Student: An arginine stands out between a serine and a threonine in a loop of our target, the class B acid phosphatase from Marinomonas sp. What suits such a site?

The target: DPKTPGTHKGYSTIDMTTAGMPADVKMISVADIQKELQGKAPFAVGFDIDDTTLFSTPVFYRGQQEFSPNGYSYLTNQDFWDKANCGWDAFSMPKNIAKELIAMHQERGDSIYFITGRTGSDCNFTTEYLKKTFDIKDMHDVIFAGSSRTEYTKTKYIKNNDIKIYYGDADGDIISARDAGAEGIRVMRAANSSYTPIPKNGIYGERVLKDSQY

The starting binder, a nanobody: ELQLVESGGGLVQAGGSLTVSCAASGRTLSDLDMGWSRQAPGKERELVAGIDTGGSADYADSVKGRFTISRDNAKNTLYLQMNSLKPEDTAMYYCAAIEKPSFDYAGPQYYDYWGQGTQVTVSG

Folding the sequences together gives this model.
């Protein structure tokens, strides 16, 4: 990332799974966050969806095979996005770390936001699926920020919604949060995700959620 | 193995125009996210333009309205048309490609492949 080069070694989920917990990464638990926030007023938190909230490789693998088996043009195909957003999320696996984080933040009365780089659709399925699946009471509609090669599109949504903590698996999630004045906390991308290379957790000195690949 | 070779750089007067090209071999460009980066002396490399597999383009604020990225799939070639050139546009211009494009984070991406660059110098 030309704007925000990594300042630390960082370790992929594969490295951490095979070699153990590195001493030079700030590993934290949901309980650690809960303790830090004890007594503080509610605030807004945000979540990425793919590989953070949902293990969505089944959706994206099927999308690639169906719409562009020899390449990546399915990512610019509205028919794919309509399939993903309007029903196929039911094929994704909710991540355990997201269940824990959402439950903890709801106990505090925090507002819950989801911000994704996905292209949006004319349906509410993804919002309703997340609300039902994670039992979210105070949930805003999913924000479809889109994608860009030259700008971090999530930053404005994190800033404009006064999000204080943003959870994500990708480097861009950490950078976007920091650019908005929020803390970005790393969720480990599952080692078998179709999105490679697996990010180097901790590469920006950010805190990394223990056992969050699940 | 994708190889990217830039050409078309040169010396141009301020206010002028120039097109740089990037010829690809080893892979078909239509399946790749592509971009142009530039690096001026003493500065970090910066992304100036990108184009996805569907043809949608985006640009850095510093070049928006003056530069146009395009590709010709039949010639397997990426282009950057640069108009209203300024001395600040002086840089080595690099063609770049992403092997596995992502939507999951909206922002600059790690490019897997890079050309050797072509020099653009804007005088006056």
């Amino acid at each position: 990332d030309p704007k925000t080069p990594g300042t630390h070694k960082g370790y992929s989920t594969i490295d951490m799974t095979t070699a153990g917990m590195p001493a030079d990464v700030k590993m934290i638990s949901v309980a650690d966050i809960q303790k830090e926030l004890q007594g503080k007023a509610p605030f807004a938190v945000g979540f990425d969806i793919d590989d953070t909230t949902l293990f969505s490789t089944p959706v994206f693998y099927r999308g690639q095979q169906e719409f562009s088996p020899n390449g990546y043009s399915y990512l610019t195909n509205q028919d794919f996005w309509d399939k993903a957003n309007c029903g196929w999320d039911a094929f994704s696996m909710p991540k355990n770390i997201a269940k824990e984080l959402i439950a903890m933040h709801q106990e505090r009365g925090d507002s819950i936001y989801f911000i994704t780089g996905r292209t949006g659709s004319d349906c509410n399925f993804t919002t309703e699926y997340l609300k039902k699946t994670f039992d979210i009471k105070d949930m805003h509609d999913v924000i479809f920020a889109g994608s860009s090669r030259t700008e971090y599109t999530k930053t404005k949504y994190i800033k404009n919604n006064d999000i204080k903590i943003y959870y994500g698996d990708a480097d861009g999630d950490i950078i976007s949060a920091r650019d908005a004045g929020a803390e970005g906390i790393r969720v480990m991308r599952a080692a078998n995700s179709s999105y490679t290379p697996i990010p180097k957790n901790g590469i920006y000195g950010e805190r990394v959620l223990k056992d969050s690949q699940y | 193995e994708l190889q990217l070779v830039e050409s078309g750089g040169g010396l141009v007067q301020a206010g002028g125009s120039l097109t740089v090209s990037c010829a690809a071999s080893g892979r078909t460009l239509s399946d790749l996210d592509m971009g142009w980066s530039r690096q001026a002396p003493g500065k970090e490399r910066e992304l100036v333009a990108g184009i996805d597999t569907g043809g949608s383009a985006d640009y850095a604020d510093s070049v928006k309205g003056r530069f146009t990225i395009s590709r010709d799939n039949a010639k397997n070639t990426l282009y950057l048309q640069m108009n209203s050139l300024k001395p600040e546009d002086t840089a080595m211009y690099y063609c770049a490609a992403i092997e596995k494009p992502s939507f999951d984070y909206a922002g600059p991406q790690y490019y897997d492949y890079w050309g050797q660059g072509t020099q653009v110098t804007v005088s006056g």

Tutor: Every structure here, and every verdict on binding, is computed rather than measured. Numbering runs sequentially along each chain, following no antibody scheme.

Student: With tyrosine in place of Asp104, in the binder's CDR3 loop, which way would binding move?

Tutor: The starting design has no reliable pose, so its contacts are unknown. Predicted binding stays about flat, and the pose remains unresolved.

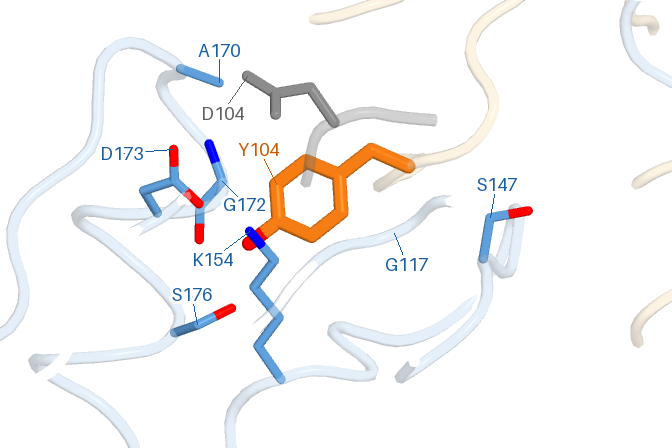
Tyrosine (orange) in place of Asp104 (gray, old binder overlaid on the new pose), with target residues in blue, including Lys154 and Asp173. These views use one predicted model apiece and draw its polar contacts as dashes; the discussion ignores those that don't recur across predictions.

Student: Is glutamate in place of Phe103, next door, a downgrade from the start?

Tutor: No, essentially a lateral move in the predictions, again without a dependable pose.

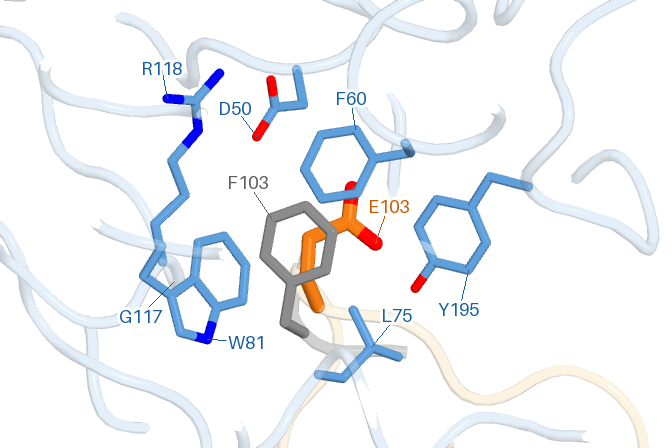
Glutamate in place of Phe103, with target Phe60, Trp81 and Arg118.

Student: What happens with valine in place of Phe103?

Tutor: Predicted binding stays put. There are still no trustworthy contacts to interpret, and we keep the starting design.

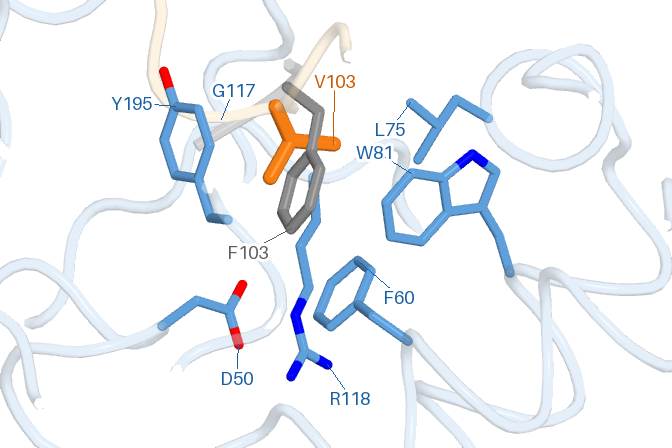
Valine in place of Phe103, with target Phe60, Leu75 and Trp81.

Student: What would you anticipate from arginine in place of Asp104?

Tutor: A predicted improvement, making this the best design so far. The arginine lies against target Asp50 and Tyr195 and forms a salt bridge with target Asp51. Pairing opposite charges may help settle this version of the loop.

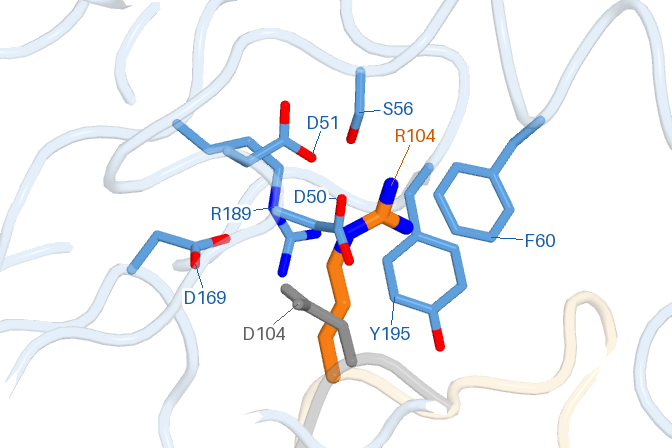
Arginine in place of Asp104, with target Asp50, Asp51 and Tyr195.

Student: CDR3's Ser102 touches target Tyr195 and hydrogen-bonds to it. Where would binding go with phenylalanine in place of Ser102?

Tutor: Sharply downward, by prediction, leaving no reliable pose. Phenylalanine lacks serine's hydroxyl, and its ring may not fit. Serine stays.

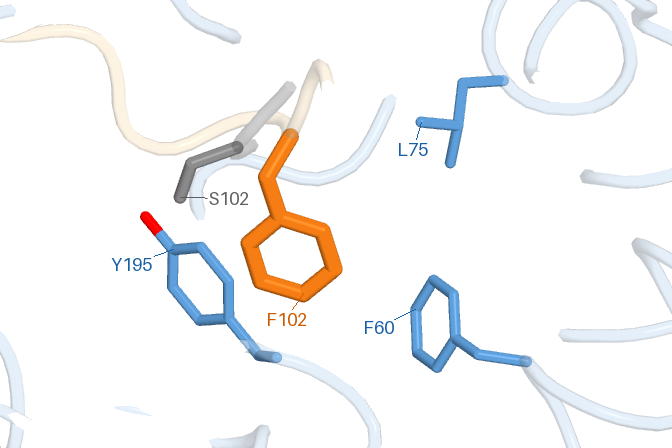
Phenylalanine in place of Ser102, with target Phe60, Leu75 and Tyr195.

Student: Take asparagine in place of Asp52 in CDR2, with proline in place of Phe103 and glutamate in place of Gln109 in CDR3. Is that variant a step down?

Tutor: Beforehand, Asp52 touches target Thr76, Gln109 grazes target Tyr195, and Phe103 contacts target Asp50, Phe60, Leu75, Trp81, Gly117 and Arg118. The prediction is a large step up, and all three changes carry forward.

Asn52 reaches target Arg149 as well as Thr76. Pro103 keeps the hydrophobic partners Phe60, Leu75 and Trp81. Glu109 touches target Asp171 and hydrogen-bonds to target Tyr152 and the Gly172 backbone. Binder Asp33 and Tyr111 also engage Arg149, while backbone bonds from binder Tyr59 and Gly107 to that target loop disappear. Proline may stiffen CDR3, and the new hydrogen bonds may help, but no single change can take the credit.

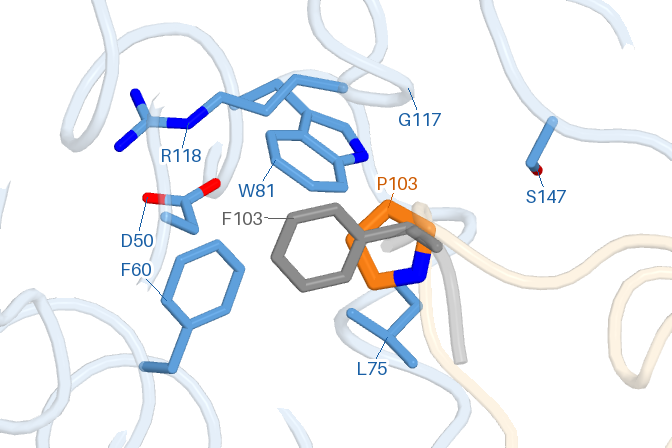
Proline in place of Phe103, with target Phe60, Leu75 and Trp81.

Student: CDR3's Lys100 rests on target Tyr72 and hydrogen-bonds to target Thr196. What happens with tryptophan in place of Lys100?

Tutor: Modelled binding holds about steady, so lysine stays. Tryptophan touches both partners without that hydrogen bond. Gains elsewhere, including a bond from binder Tyr105 to target Lys154, may offset contacts lost by binder Pro103 and Glu109.

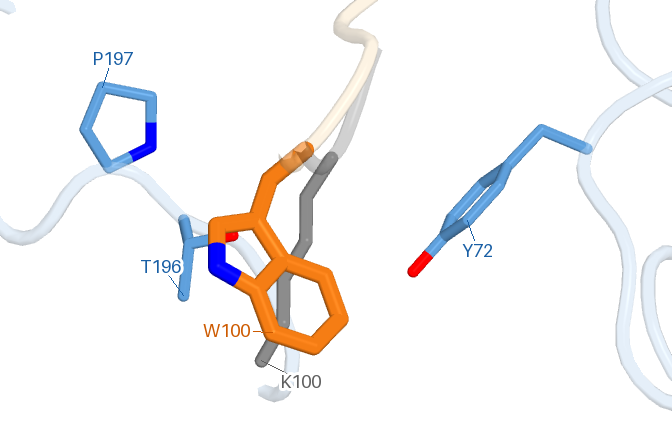
Tryptophan in place of Lys100, with target Tyr72, Thr196 and Pro197.

Student: CDR2's Gly54 just brushes target Thr76. What would you expect from threonine in place of Gly54?

Tutor: A steep predicted decline, with no dependable pose. The loop may need glycine's small size or backbone freedom, which branched threonine lacks.

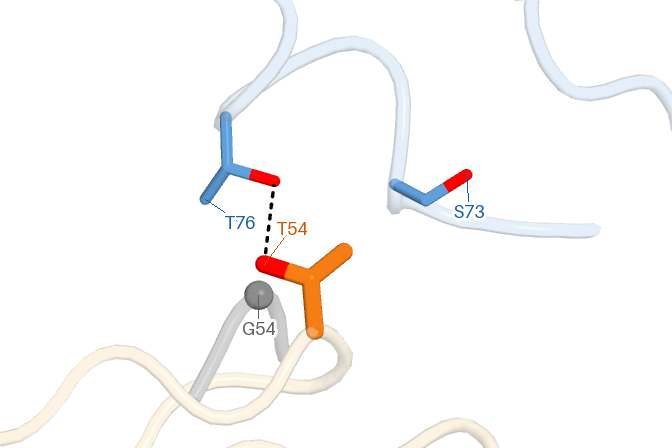
Threonine in place of Gly54, with target Ser73 and Thr76.

Student: CDR3's Pro101 sits against target Tyr72. Which direction does binding take with leucine in place of Pro101?

Tutor: Far downward, the predictions say, and the pose becomes uncertain. Leucine is also nonpolar, so proline's shape and backbone constraint are probably what matter.

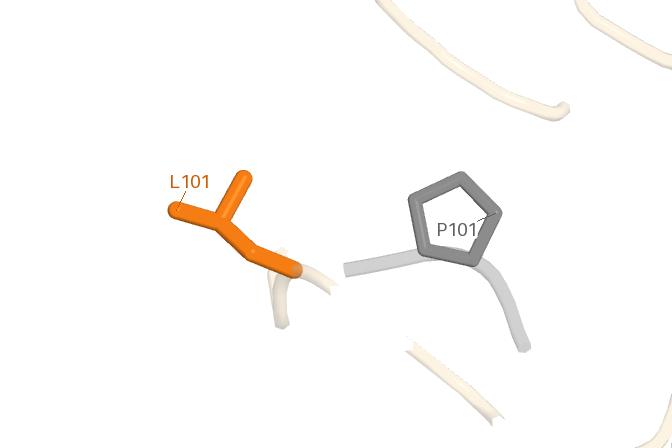
Leucine in place of Pro101, with the old binder overlaid on the new pose.

Student: Binder Arg104 retains its partners and hydrogen-bonds to the target's Asp50 backbone, but lies near positively charged target Arg189. Is aspartate in place of Arg104 a downgrade?

Tutor: No, a slight predicted upgrade, giving a new best design so far. The restored aspartate touches target Gly117, and binder Pro101 gains target Leu75. Asp104 avoids Arg189 yet approaches the like charges of target Asp48 and Asp50, so the contacts don't clearly explain the gain. Since arginine helps in the starting design, the preference here probably depends on the surrounding residues.

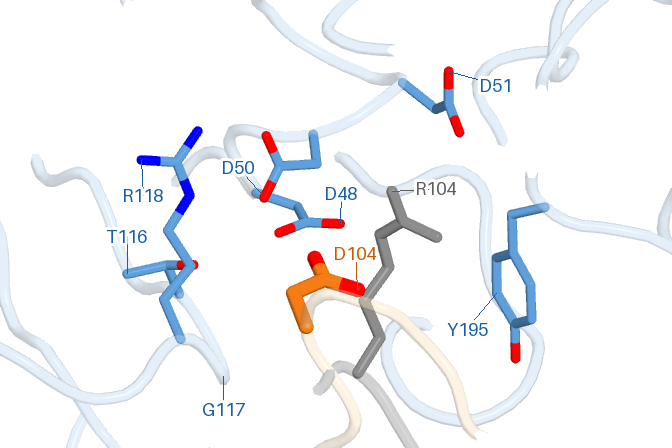
Aspartate in place of Arg104, with target Asp48, Asp50, Asp51 and Gly117.

Student: CDR2's Ile51 makes only glancing contact with target Arg149. What happens with aspartate in place of Ile51?

Tutor: Computed binding decreases, so isoleucine stays. The aspartate finds no steady partner. Binder Asn52 trades packing for a hydrogen bond with Arg149, while binder Asp33 loses its packing there and binder Asp58 its salt bridge. Isoleucine may support the loop from within, a role ill suited to a charge.

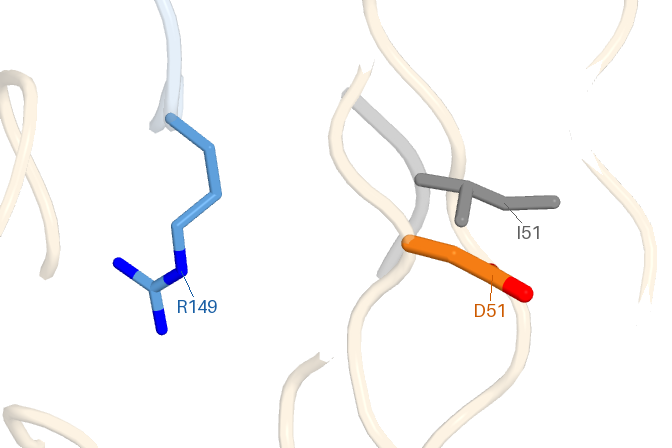
Aspartate in place of Ile51, with target Arg149.

Student: Binder Glu109 now leans on target Tyr152. What do you anticipate from histidine in place of Glu109?

Tutor: A large decline in predicted binding, without a credible pose. Glutamate's charge or flexible reach may matter, though there are no new contacts to tell us which.

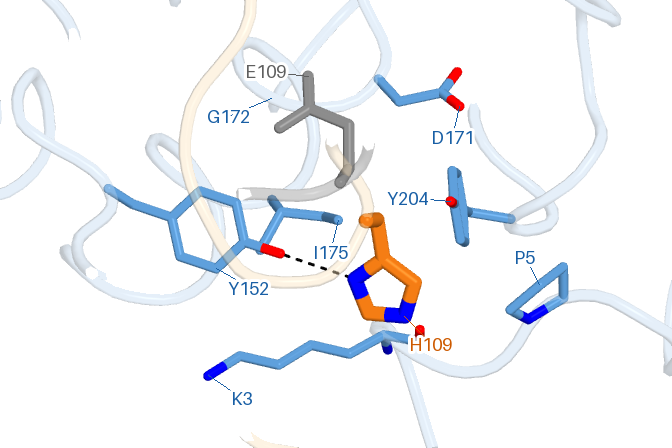
Histidine in place of Glu109, with target Tyr152, Asp171 and Gly172.

Student: CDR1's Asp33 lies against target Arg149 in a salt bridge. Where would binding move with glutamate in place of Asp33?

Tutor: Probably nowhere; the prediction is about level, and aspartate stays. Glutamate preserves both interactions, suggesting that charge matters more than length. Additions elsewhere, including a salt bridge from binder Asp104 to target Lys154, bring no clear benefit.

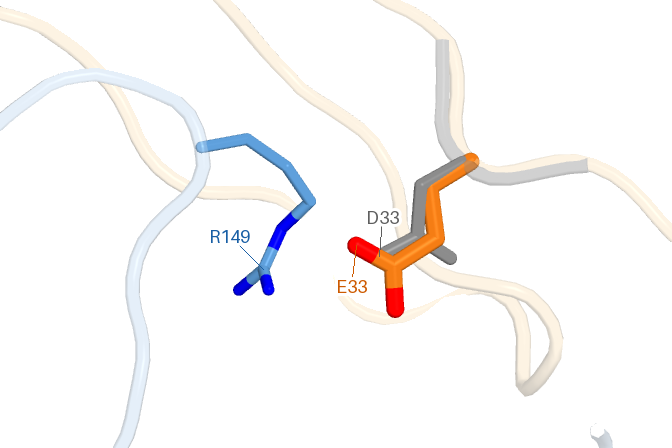
Glutamate in place of Asp33, with target Arg149.

Student: Back at the binder glycine that skims target Thr76, should aspartate in place of Gly54 count as a downgrade?

Tutor: Yes, a predicted downgrade. Aspartate settles against Thr76, but binder Asp58 loses its salt bridge to target Arg149 and its hydrogen bond to the target's Thr150 backbone. As with threonine, adding a side chain may distort CDR2.

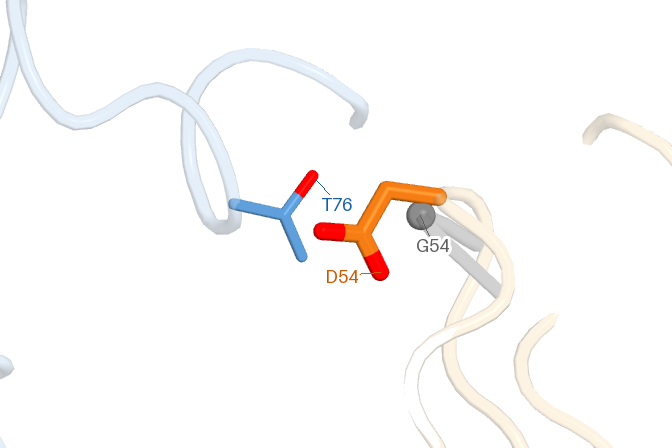
Aspartate in place of Gly54, with target Thr76.

Student: Which design comes out best overall?

Tutor: The one carrying Asn52, Pro103 and Glu109, with the original Asp104 restored. Its predicted binding is far better than the starting design's, with moderate confidence in the interface.

Its sequence: ELQLVESGGGLVQAGGSLTVSCAASGRTLSDLDMGWSRQAPGKERELVAGINTGGSADYADSVKGRFTISRDNAKNTLYLQMNSLKPEDTAMYYCAAIEKPSPDYAGPEYYDYWGQGTQVTVSG

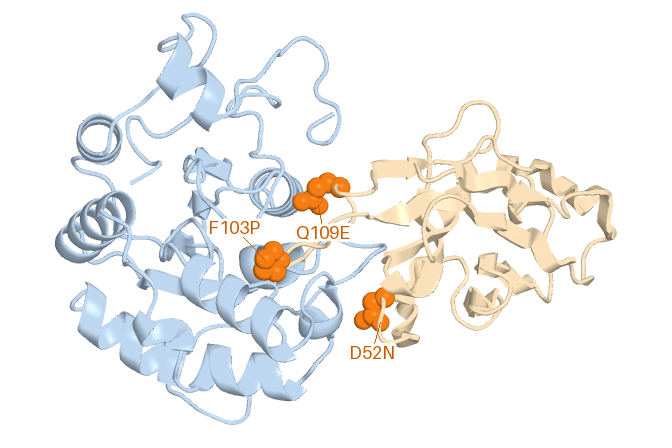
The final complex, target pale blue and binder pale orange, with side chains that differ from the start as orange spheres.

Student: So what does this target want from a binder?

Tutor: The predictions favor surrounding target Arg149 with acidic side chains at binder positions 33 and 58, supported by binder Asn52, Tyr105 and Tyr111. They favor compact CDR3 residues, Pro101, Ser102 and Pro103, against the target's largely aromatic patch of Phe60, Tyr72, Leu75 and Tyr195, and binder Pro108 and Glu109 beside target Tyr152.

On the binder, position 33 accepts either acid, position 100 tolerates lysine or tryptophan, and the preferred charge at 104 appears to depend on context. The predictions argue against a bulky ring at 102, leucine at 101, histidine at 109, an acid at 51, and giving up glycine at 54.